# Side chain by side chain: a nanobody against a MIP18 family-like protein

The target is a MIP18 family-like domain-containing protein, possibly just one domain of it. Its binding site combines a strand, neighbouring helices and loops, mixing hydrophobic patches with many acidic side chains.

Target sequence: MTEERKIEQLGEKIVEVLKTIYDPEIPVDIYELGLVYDVFVNEDFDVKILMTLTSPNCPVAESLPMEVKEKVQSIDEVHETIVELTFDPPWNQDMMSEVAKLELGFL

Starting nanobody: QLQLQESGPGLVKPSETLSLTCTVSGGSILSIIAYWGWIRQPPGKGLEWIGHIDRSGRADYNPSLENRVTISVDTSKNQFSLKLSSVTAADTAVYYCARKNPNGTDPLSFDYRGQGTLVTVSS

The two are predicted to dock like this:
């Protein structure tokens, strides 16, 4: 299996894990909600996740990134996980997937 | 902050190949979830999606253009490119490179977009 294919397969596993993590205020997983801005995987299988929150003053500002880090780190192939929180750009409702918008009644 | 900048010739002769490069700065083209795309706007018309590509080189193209278009990635330069062959005057447009919205299903749904570059097809 090529190095590129291994990284691609790990990326798929990471996305599936992110879809299991829910925002406590909005009953949609953080990936469909549009809170995950980027995922990076290097050749050593170190993972960086760039994410945001629905608000800068969200009470889960510490716990949600920690849950992301713990669950992604639990993937067997992952060496190290870093989660970076950013508000640039600020999150907005248009970042939600079409499925999430339908589930929340925005469509 | 992620920035995208188009570069390439502003004038292309009919039947030749239009070639543009997008330089990505403030971010990495190796993002697992991002798609890197090209869109264009002919004079007096709306935006038209050309295609997009992921970090592994998997591309999707607008069916109306797919026989003439190639999008490629140069990971060492943090760049992606557009080649559109056999151009005619109908290919005159402002060309934009863009990062496709990770959750958007609309081909024109973009997080970030370059300033655009006018390419004129003329003899």

Every structure here is predicted, and every judgement about binding comes from those models rather than from measurement. Residues are numbered sequentially along each chain, not by an antibody scheme.

Each mutant makes one change to the parent sequence, the best nanobody so far. CDR1, CDR2 and CDR3 are its binding loops.

## 1. What does asparagine 103 to aspartate do?

Predicted binding is weaker. In CDR3, Asn103 hydrogen-bonds to the backbone of target Tyr31 and rests against target Ser97. The mutant has no reliable pose, but aspartate cannot donate a side-chain hydrogen bond, and its charge probably suits this acidic surface poorly.

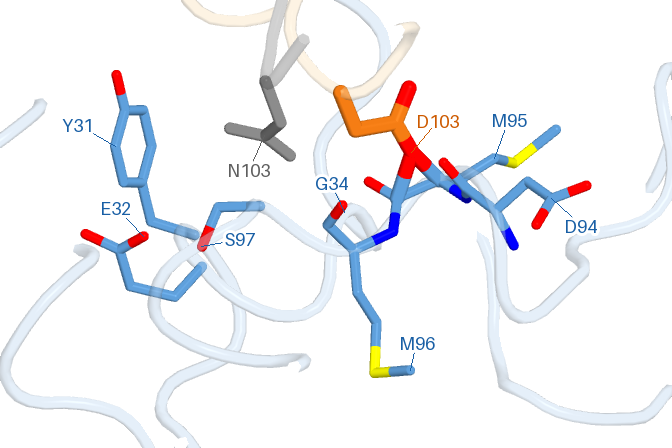
Asparagine 103 (gray) to aspartate (orange), with target residues including Tyr31, Glu32 and Ser97 in blue. Each close-up shows one of several predicted models, with close polar atoms joined by dashes; the description keeps to bonds found in a majority of the models.

## 2. How does asparagine 103 to glycine fare?

It also ranks worse, and its placement is uncertain. Glycine removes the side chain without adding charge, suggesting that asparagine's own contacts matter.

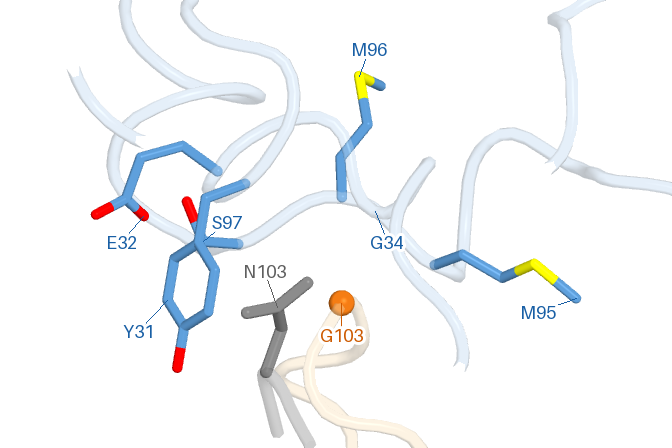
Asparagine 103 to glycine, near target Tyr31 and Ser97.

## 3. What about leucine 30 to valine?

The change is predicted to be harmful. Leu30 in CDR1 has no lasting target contact and the mutant cannot be placed confidently, so contacts leave this unexplained.

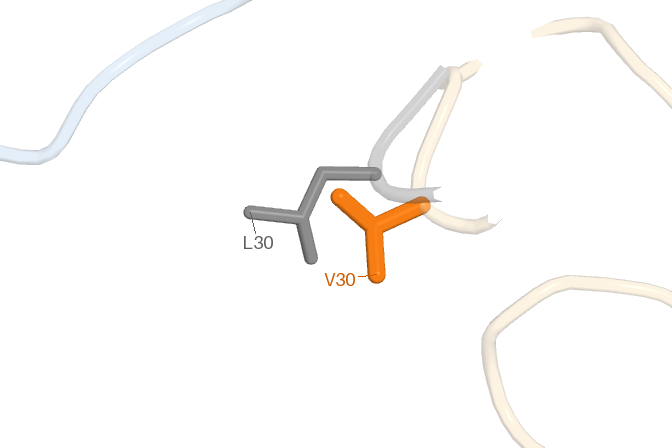
Leucine 30 to valine, with no target residue close enough to draw.

## 4. How does isoleucine 33 to proline rank?

It ranks worse, with no dependable pose. Ile33 in CDR1 lies against target Val36, Asp38 and Val39. Proline restricts the backbone and may distort the loop along this strand.

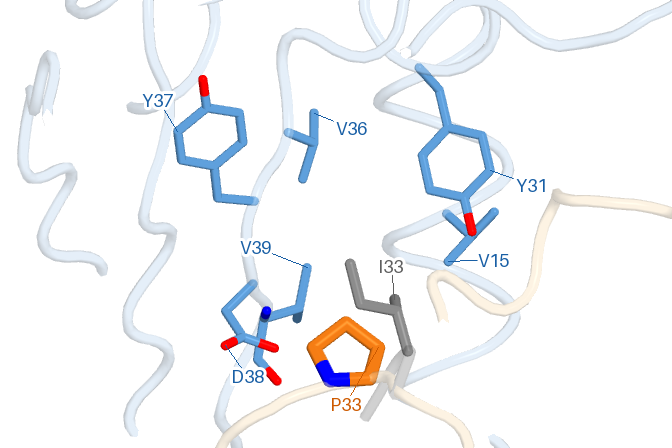
Isoleucine 33 to proline, overlaid on the parent's pose beside target Val36, Asp38 and Val39.

## 5. And isoleucine 33 to asparagine?

Predicted affinity is lower, and the pose is again uncertain. A polar amide is probably a poor substitute for hydrocarbon against the target's valines.

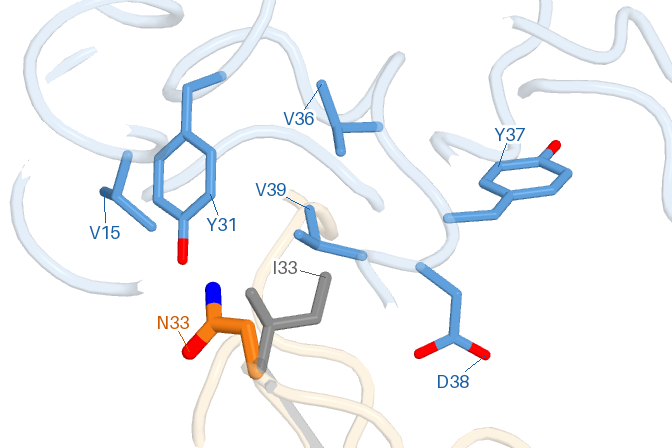
Asparagine replacing isoleucine 33, overlaid on the parent's pose near target Val36 and Val39.

## 6. What comes of proline 102 to lysine?

It ranks far better and becomes the parent sequence. Neither residue at this CDR3 position contacts the target steadily, but the interface shifts. In CDR2, Arg55 gains a hydrogen bond to the backbone of target Val41, Ser56 meets target Glu4, and Asp54 approaches the like-charged target Glu8. Meanwhile, binder Ile33 loses target Val36, and binder Asn103 loses target Tyr31 and Ser97.

The benefit seems indirect, perhaps from a freer loop or added positive charge near an acidic target.

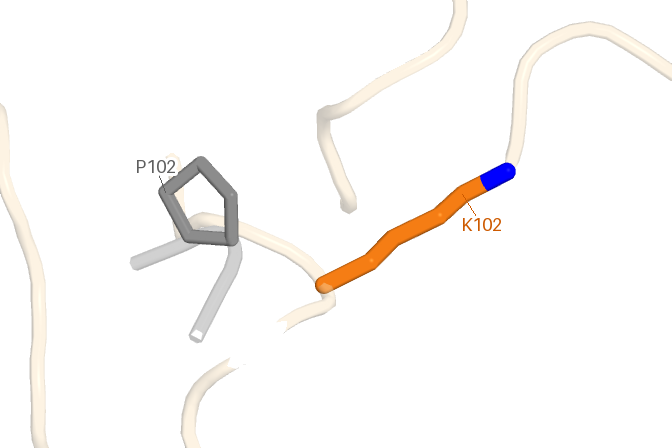
Proline 102 to lysine, with the old binder laid onto the new pose and no target residue near enough to show.

## 7. What does arginine 99 to phenylalanine do?

Predicted binding is far weaker. Arg99 in CDR3 forms a salt bridge with target Asp38 and a hydrogen bond to the backbone of target Tyr37. A phenyl ring can make neither, and no trustworthy pose emerges.

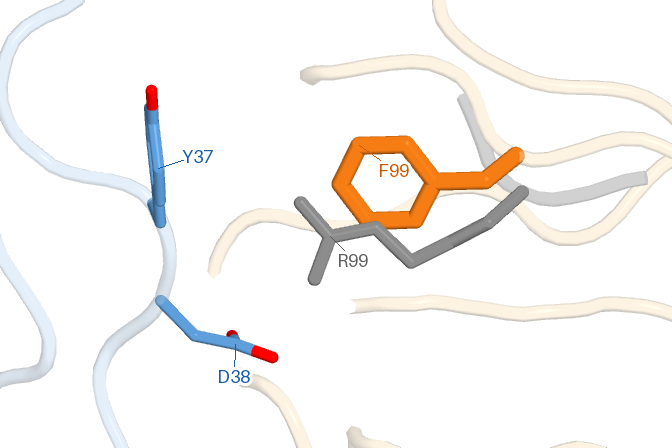
Arginine 99 to phenylalanine, beside target Tyr37 and Asp38.

## 8. How does arginine 99 to leucine compare?

This too ranks far worse than the parent sequence, with no settled pose. Both aromatic and aliphatic replacements lose heavily, suggesting that the position depends on arginine's charge and hydrogen bonding.

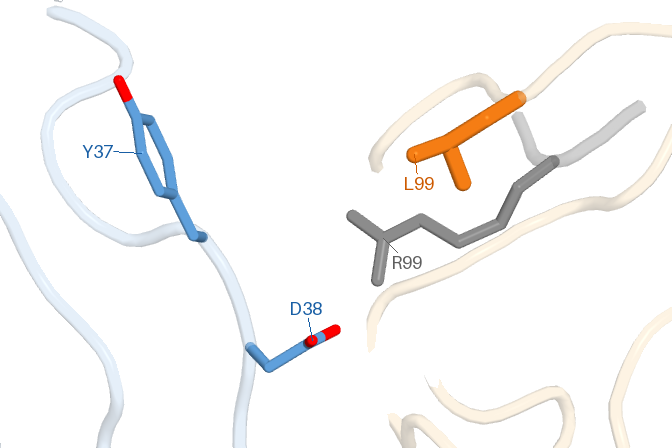
Arginine 99 to leucine, beside target Tyr37 and Asp38.

## 9. What follows from arginine 55 to tyrosine?

The mutant is expected to be a weaker binder. Arg55 pairs with target Glu4 and bonds to the backbone of target Val41, whereas tyrosine only grazes target Ile7 and Glu8. Binder Ser56 also loses its contact, although Ile33 and Asn103 recover their earlier ones.

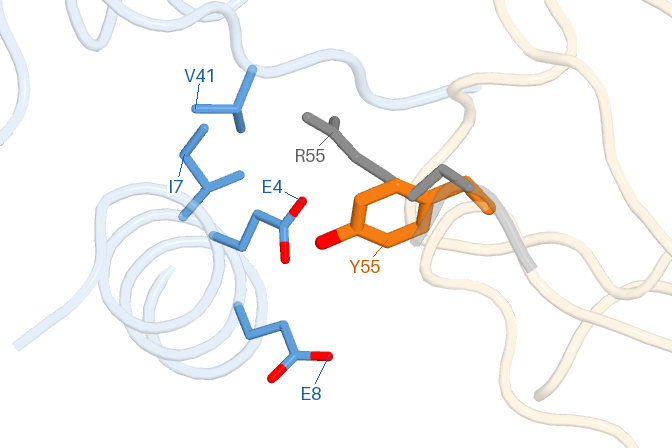
Arginine 55 to tyrosine, among target Glu4, Ile7, Glu8 and Val41.

## 10. And arginine 55 to phenylalanine?

The change is predicted to be harmless but is not kept. Phenylalanine gives up arginine's polar bonds and settles against target Ile7. That hydrophobic contact may compensate in a way that tyrosine's glancing touch does not.

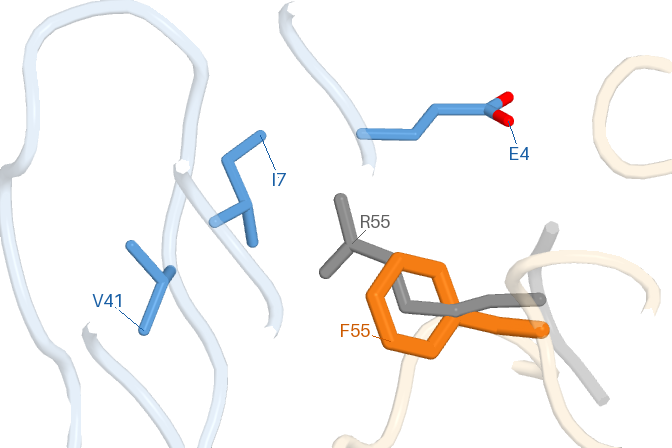
Arginine 55 to phenylalanine, near target Glu4, Ile7 and Val41.

## 11. Where does tyrosine 112 to isoleucine land?

It ranks about level, so the parent sequence stays. Tyr112 in CDR3 merely brushes target Pro89, and isoleucine makes no steady contact, so little seems at stake. Elsewhere, binder Thr105 gains a hydrogen bond to target Glu98.

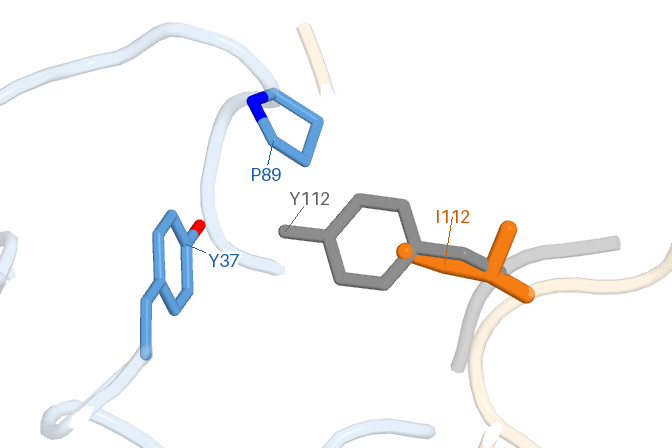
Tyrosine 112 to isoleucine, with target Tyr37 and Pro89.

## 12. How does isoleucine 33 to histidine fare?

Predicted affinity is much lower. Ile33 now sits against target Tyr31, Asp38 and Val39. The mutant cannot be positioned reliably, perhaps because a broad, polar ring fits this space badly.

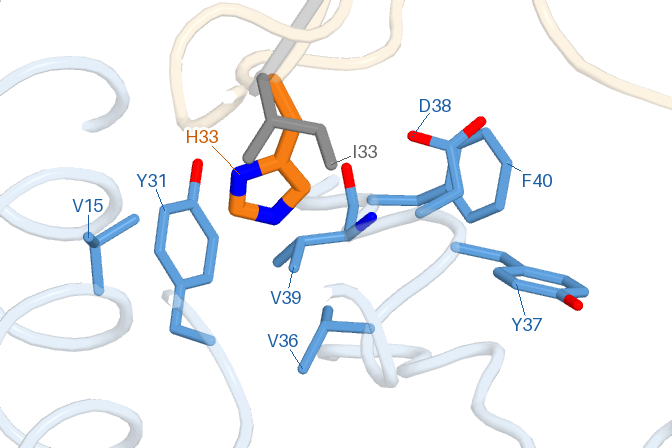
Isoleucine 33 to histidine, overlaid on the parent's pose near target Tyr31, Asp38 and Val39.

## 13. What about isoleucine 33 to valine?

Predicted binding is stronger, and the change is carried forward. Valine keeps target Asp38 and Val39 but no longer reaches Tyr31. Binder Asn103 regains target Tyr31 and Ser97, and binder Thr105 adds a backbone hydrogen bond to target Glu98. In CDR2, Arg55 loses its bond to target Val41, and Ser56 leaves target Glu4.

Unlike proline, asparagine or histidine, valine preserves isoleucine's branched, hydrophobic character, and its smaller size may let CDR3 settle closer.

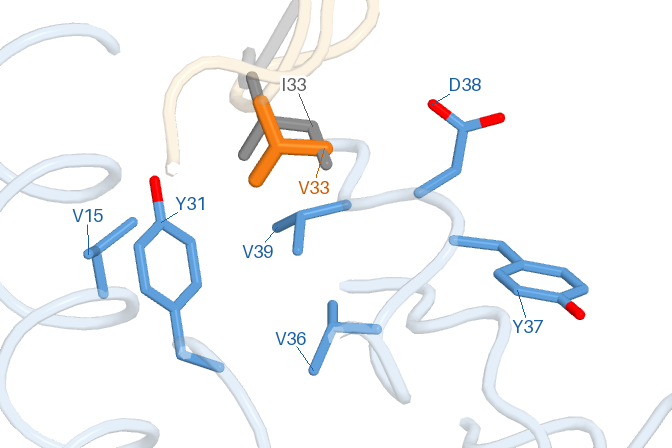
Isoleucine 33 to valine, near target Tyr31, Asp38 and Val39.

## 14. What does glycine 104 to lysine do?

This CDR3 change is predicted to be helpful and joins the parent sequence. Glycine hardly reaches target Glu98, while lysine hydrogen-bonds to the backbone of target Asp94 and lies along Met95, Met96 and Ser97. Its long chain and terminal amine appear well matched to this stretch.

Binder Ser31 also gains packing against target Asp38 and a bond to the Val39 backbone, while binder Asn103 adds one to the backbone of target Glu32.

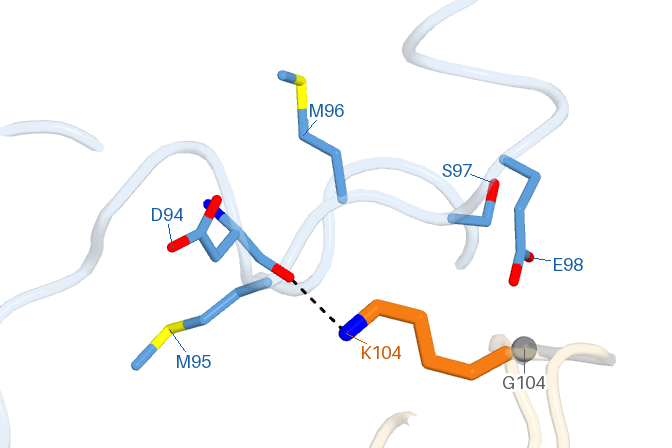
Glycine 104 to lysine, alongside target Asp94 through Glu98.

## 15. How does threonine 105 to arginine rank?

It ranks about the same and is not adopted. Thr105 in CDR3 bonds to target Glu98 through both backbone and side chain. Arginine retains only the backbone bond and forms no salt bridge, so a nearby opposite charge does not guarantee a gain.

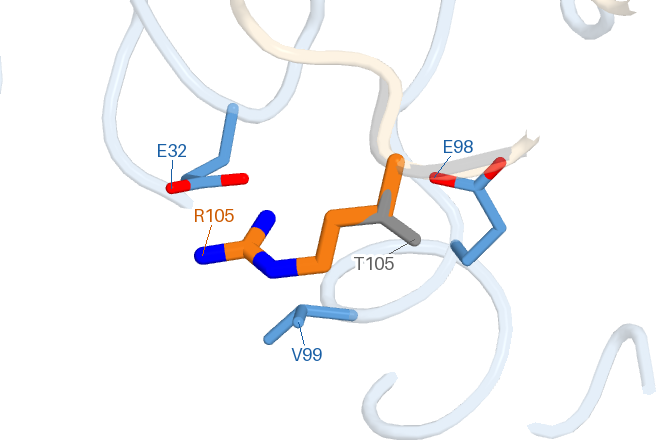
Threonine 105 to arginine, near target Glu32, Glu98 and Val99.

## 16. What comes of asparagine 103 to leucine?

The mutant is expected to be a far weaker binder, and its pose is unresolved. Asn103 now hydrogen-bonds to the target backbone at Tyr31, Glu32 and Met95. Leucine is similar in size but nonpolar; together with aspartate and glycine, it points to the amide as the important feature.

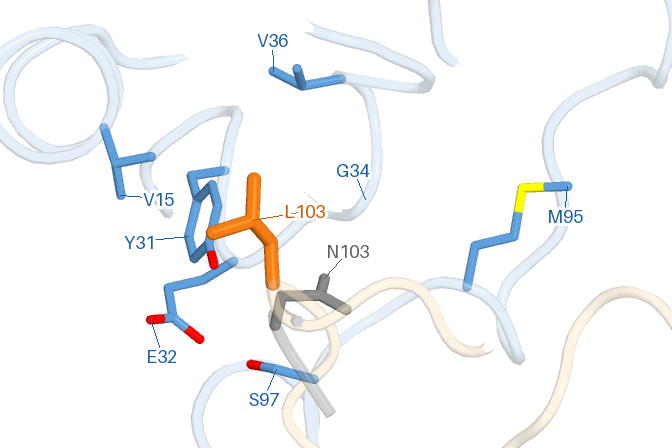
Asparagine 103 to leucine, overlaid on the parent's pose among target Tyr31, Glu32 and Met95.

## 17. And serine 109 to aspartate?

Predicted affinity is essentially unchanged, and serine stays. Ser109 in CDR3 only skims target Glu98, and aspartate makes no persistent contact, suggesting a peripheral position. Binder Asp106 no longer sits near the like-charged Glu98, without evident benefit.

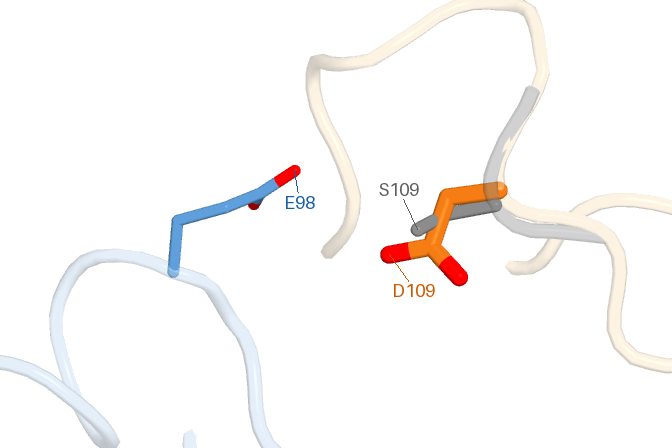
Serine 109 to aspartate, with target Glu98.

## 18. What follows from serine 31 to isoleucine?

The change is predicted to be very harmful. Ser31 in CDR1 hydrogen-bonds to target Asp38 and the Val39 backbone, and touches Phe40. Isoleucine keeps only packing against Asp38, and binder Arg99 loses its bond to target Tyr37. A small hydroxyl probably fits this polar network where a bulky hydrocarbon cannot.

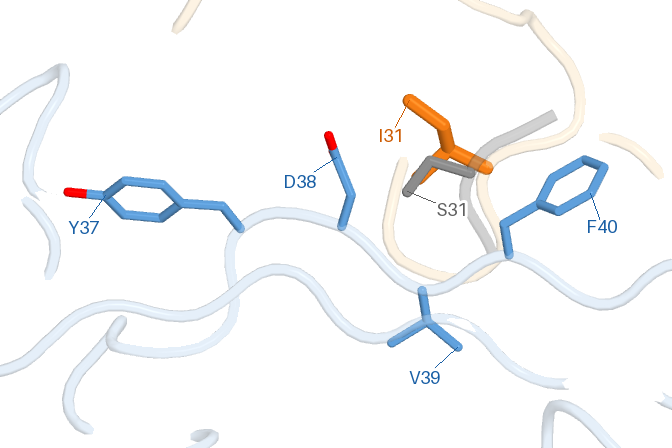
Serine 31 to isoleucine, beside target Tyr37 through Phe40.

## 19. How does lysine 104 to asparagine fare?

It ranks worse, so lysine remains. Asparagine makes only faint contact with target Asp94 and Met96, apparently too short to reproduce lysine's bond and packing. Binder Arg58 is no longer near the like-charged target Arg5, but any relief falls short.

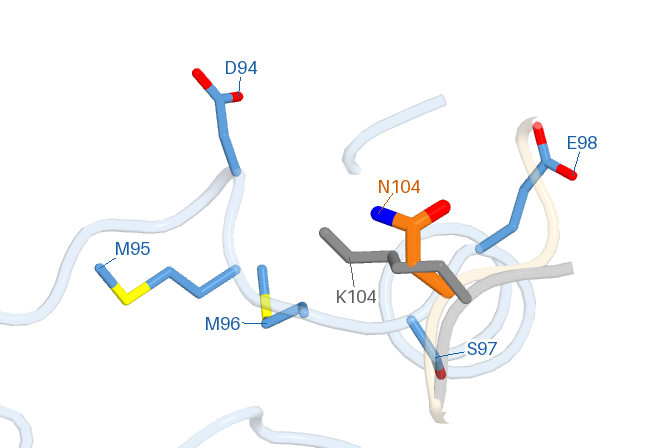
Lysine 104 to asparagine, alongside target Asp94 through Glu98.

## What this target wants

The best design is mutant 14, which ranks far better than the start. It carries proline 102 to lysine, isoleucine 33 to valine and glycine 104 to lysine.

Final nanobody: QLQLQESGPGLVKPSETLSLTCTVSGGSILSIVAYWGWIRQPPGKGLEWIGHIDRSGRADYNPSLENRVTISVDTSKNQFSLKLSSVTAADTAVYYCARKNKNKTDPLSFDYRGQGTLVTVSS

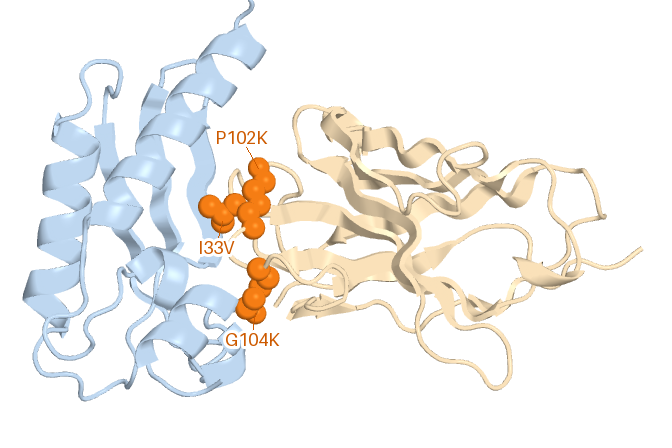
The final complex, with the target pale blue, the binder pale orange and side chains that differ from the start as orange spheres.

Along the target's strand, the predictions favor small, polar Ser31 and compact, hydrophobic Val33 on the binder, with Arg99 pairing with target Asp38. Binder Ile32, never varied, adds packing and a backbone bond to target Val39.

In CDR3, they favor an amide at 103 to bond with the target backbone, a long lysine at 104, and lysine over proline at 102. In CDR2, Arg55 and Arg58 pair with target Glu4 and Glu8, though phenylalanine serves about equally at 55. Binder positions 105, 109 and 112 tolerate the replacements tried.

The models argue most strongly against hydrophobic replacements for binder Ser31, Arg99 or Asn103, and against histidine at 33. They also disfavor proline or asparagine at 33, aspartate or glycine at 103, tyrosine at 55, and shortening Leu30 or Lys104.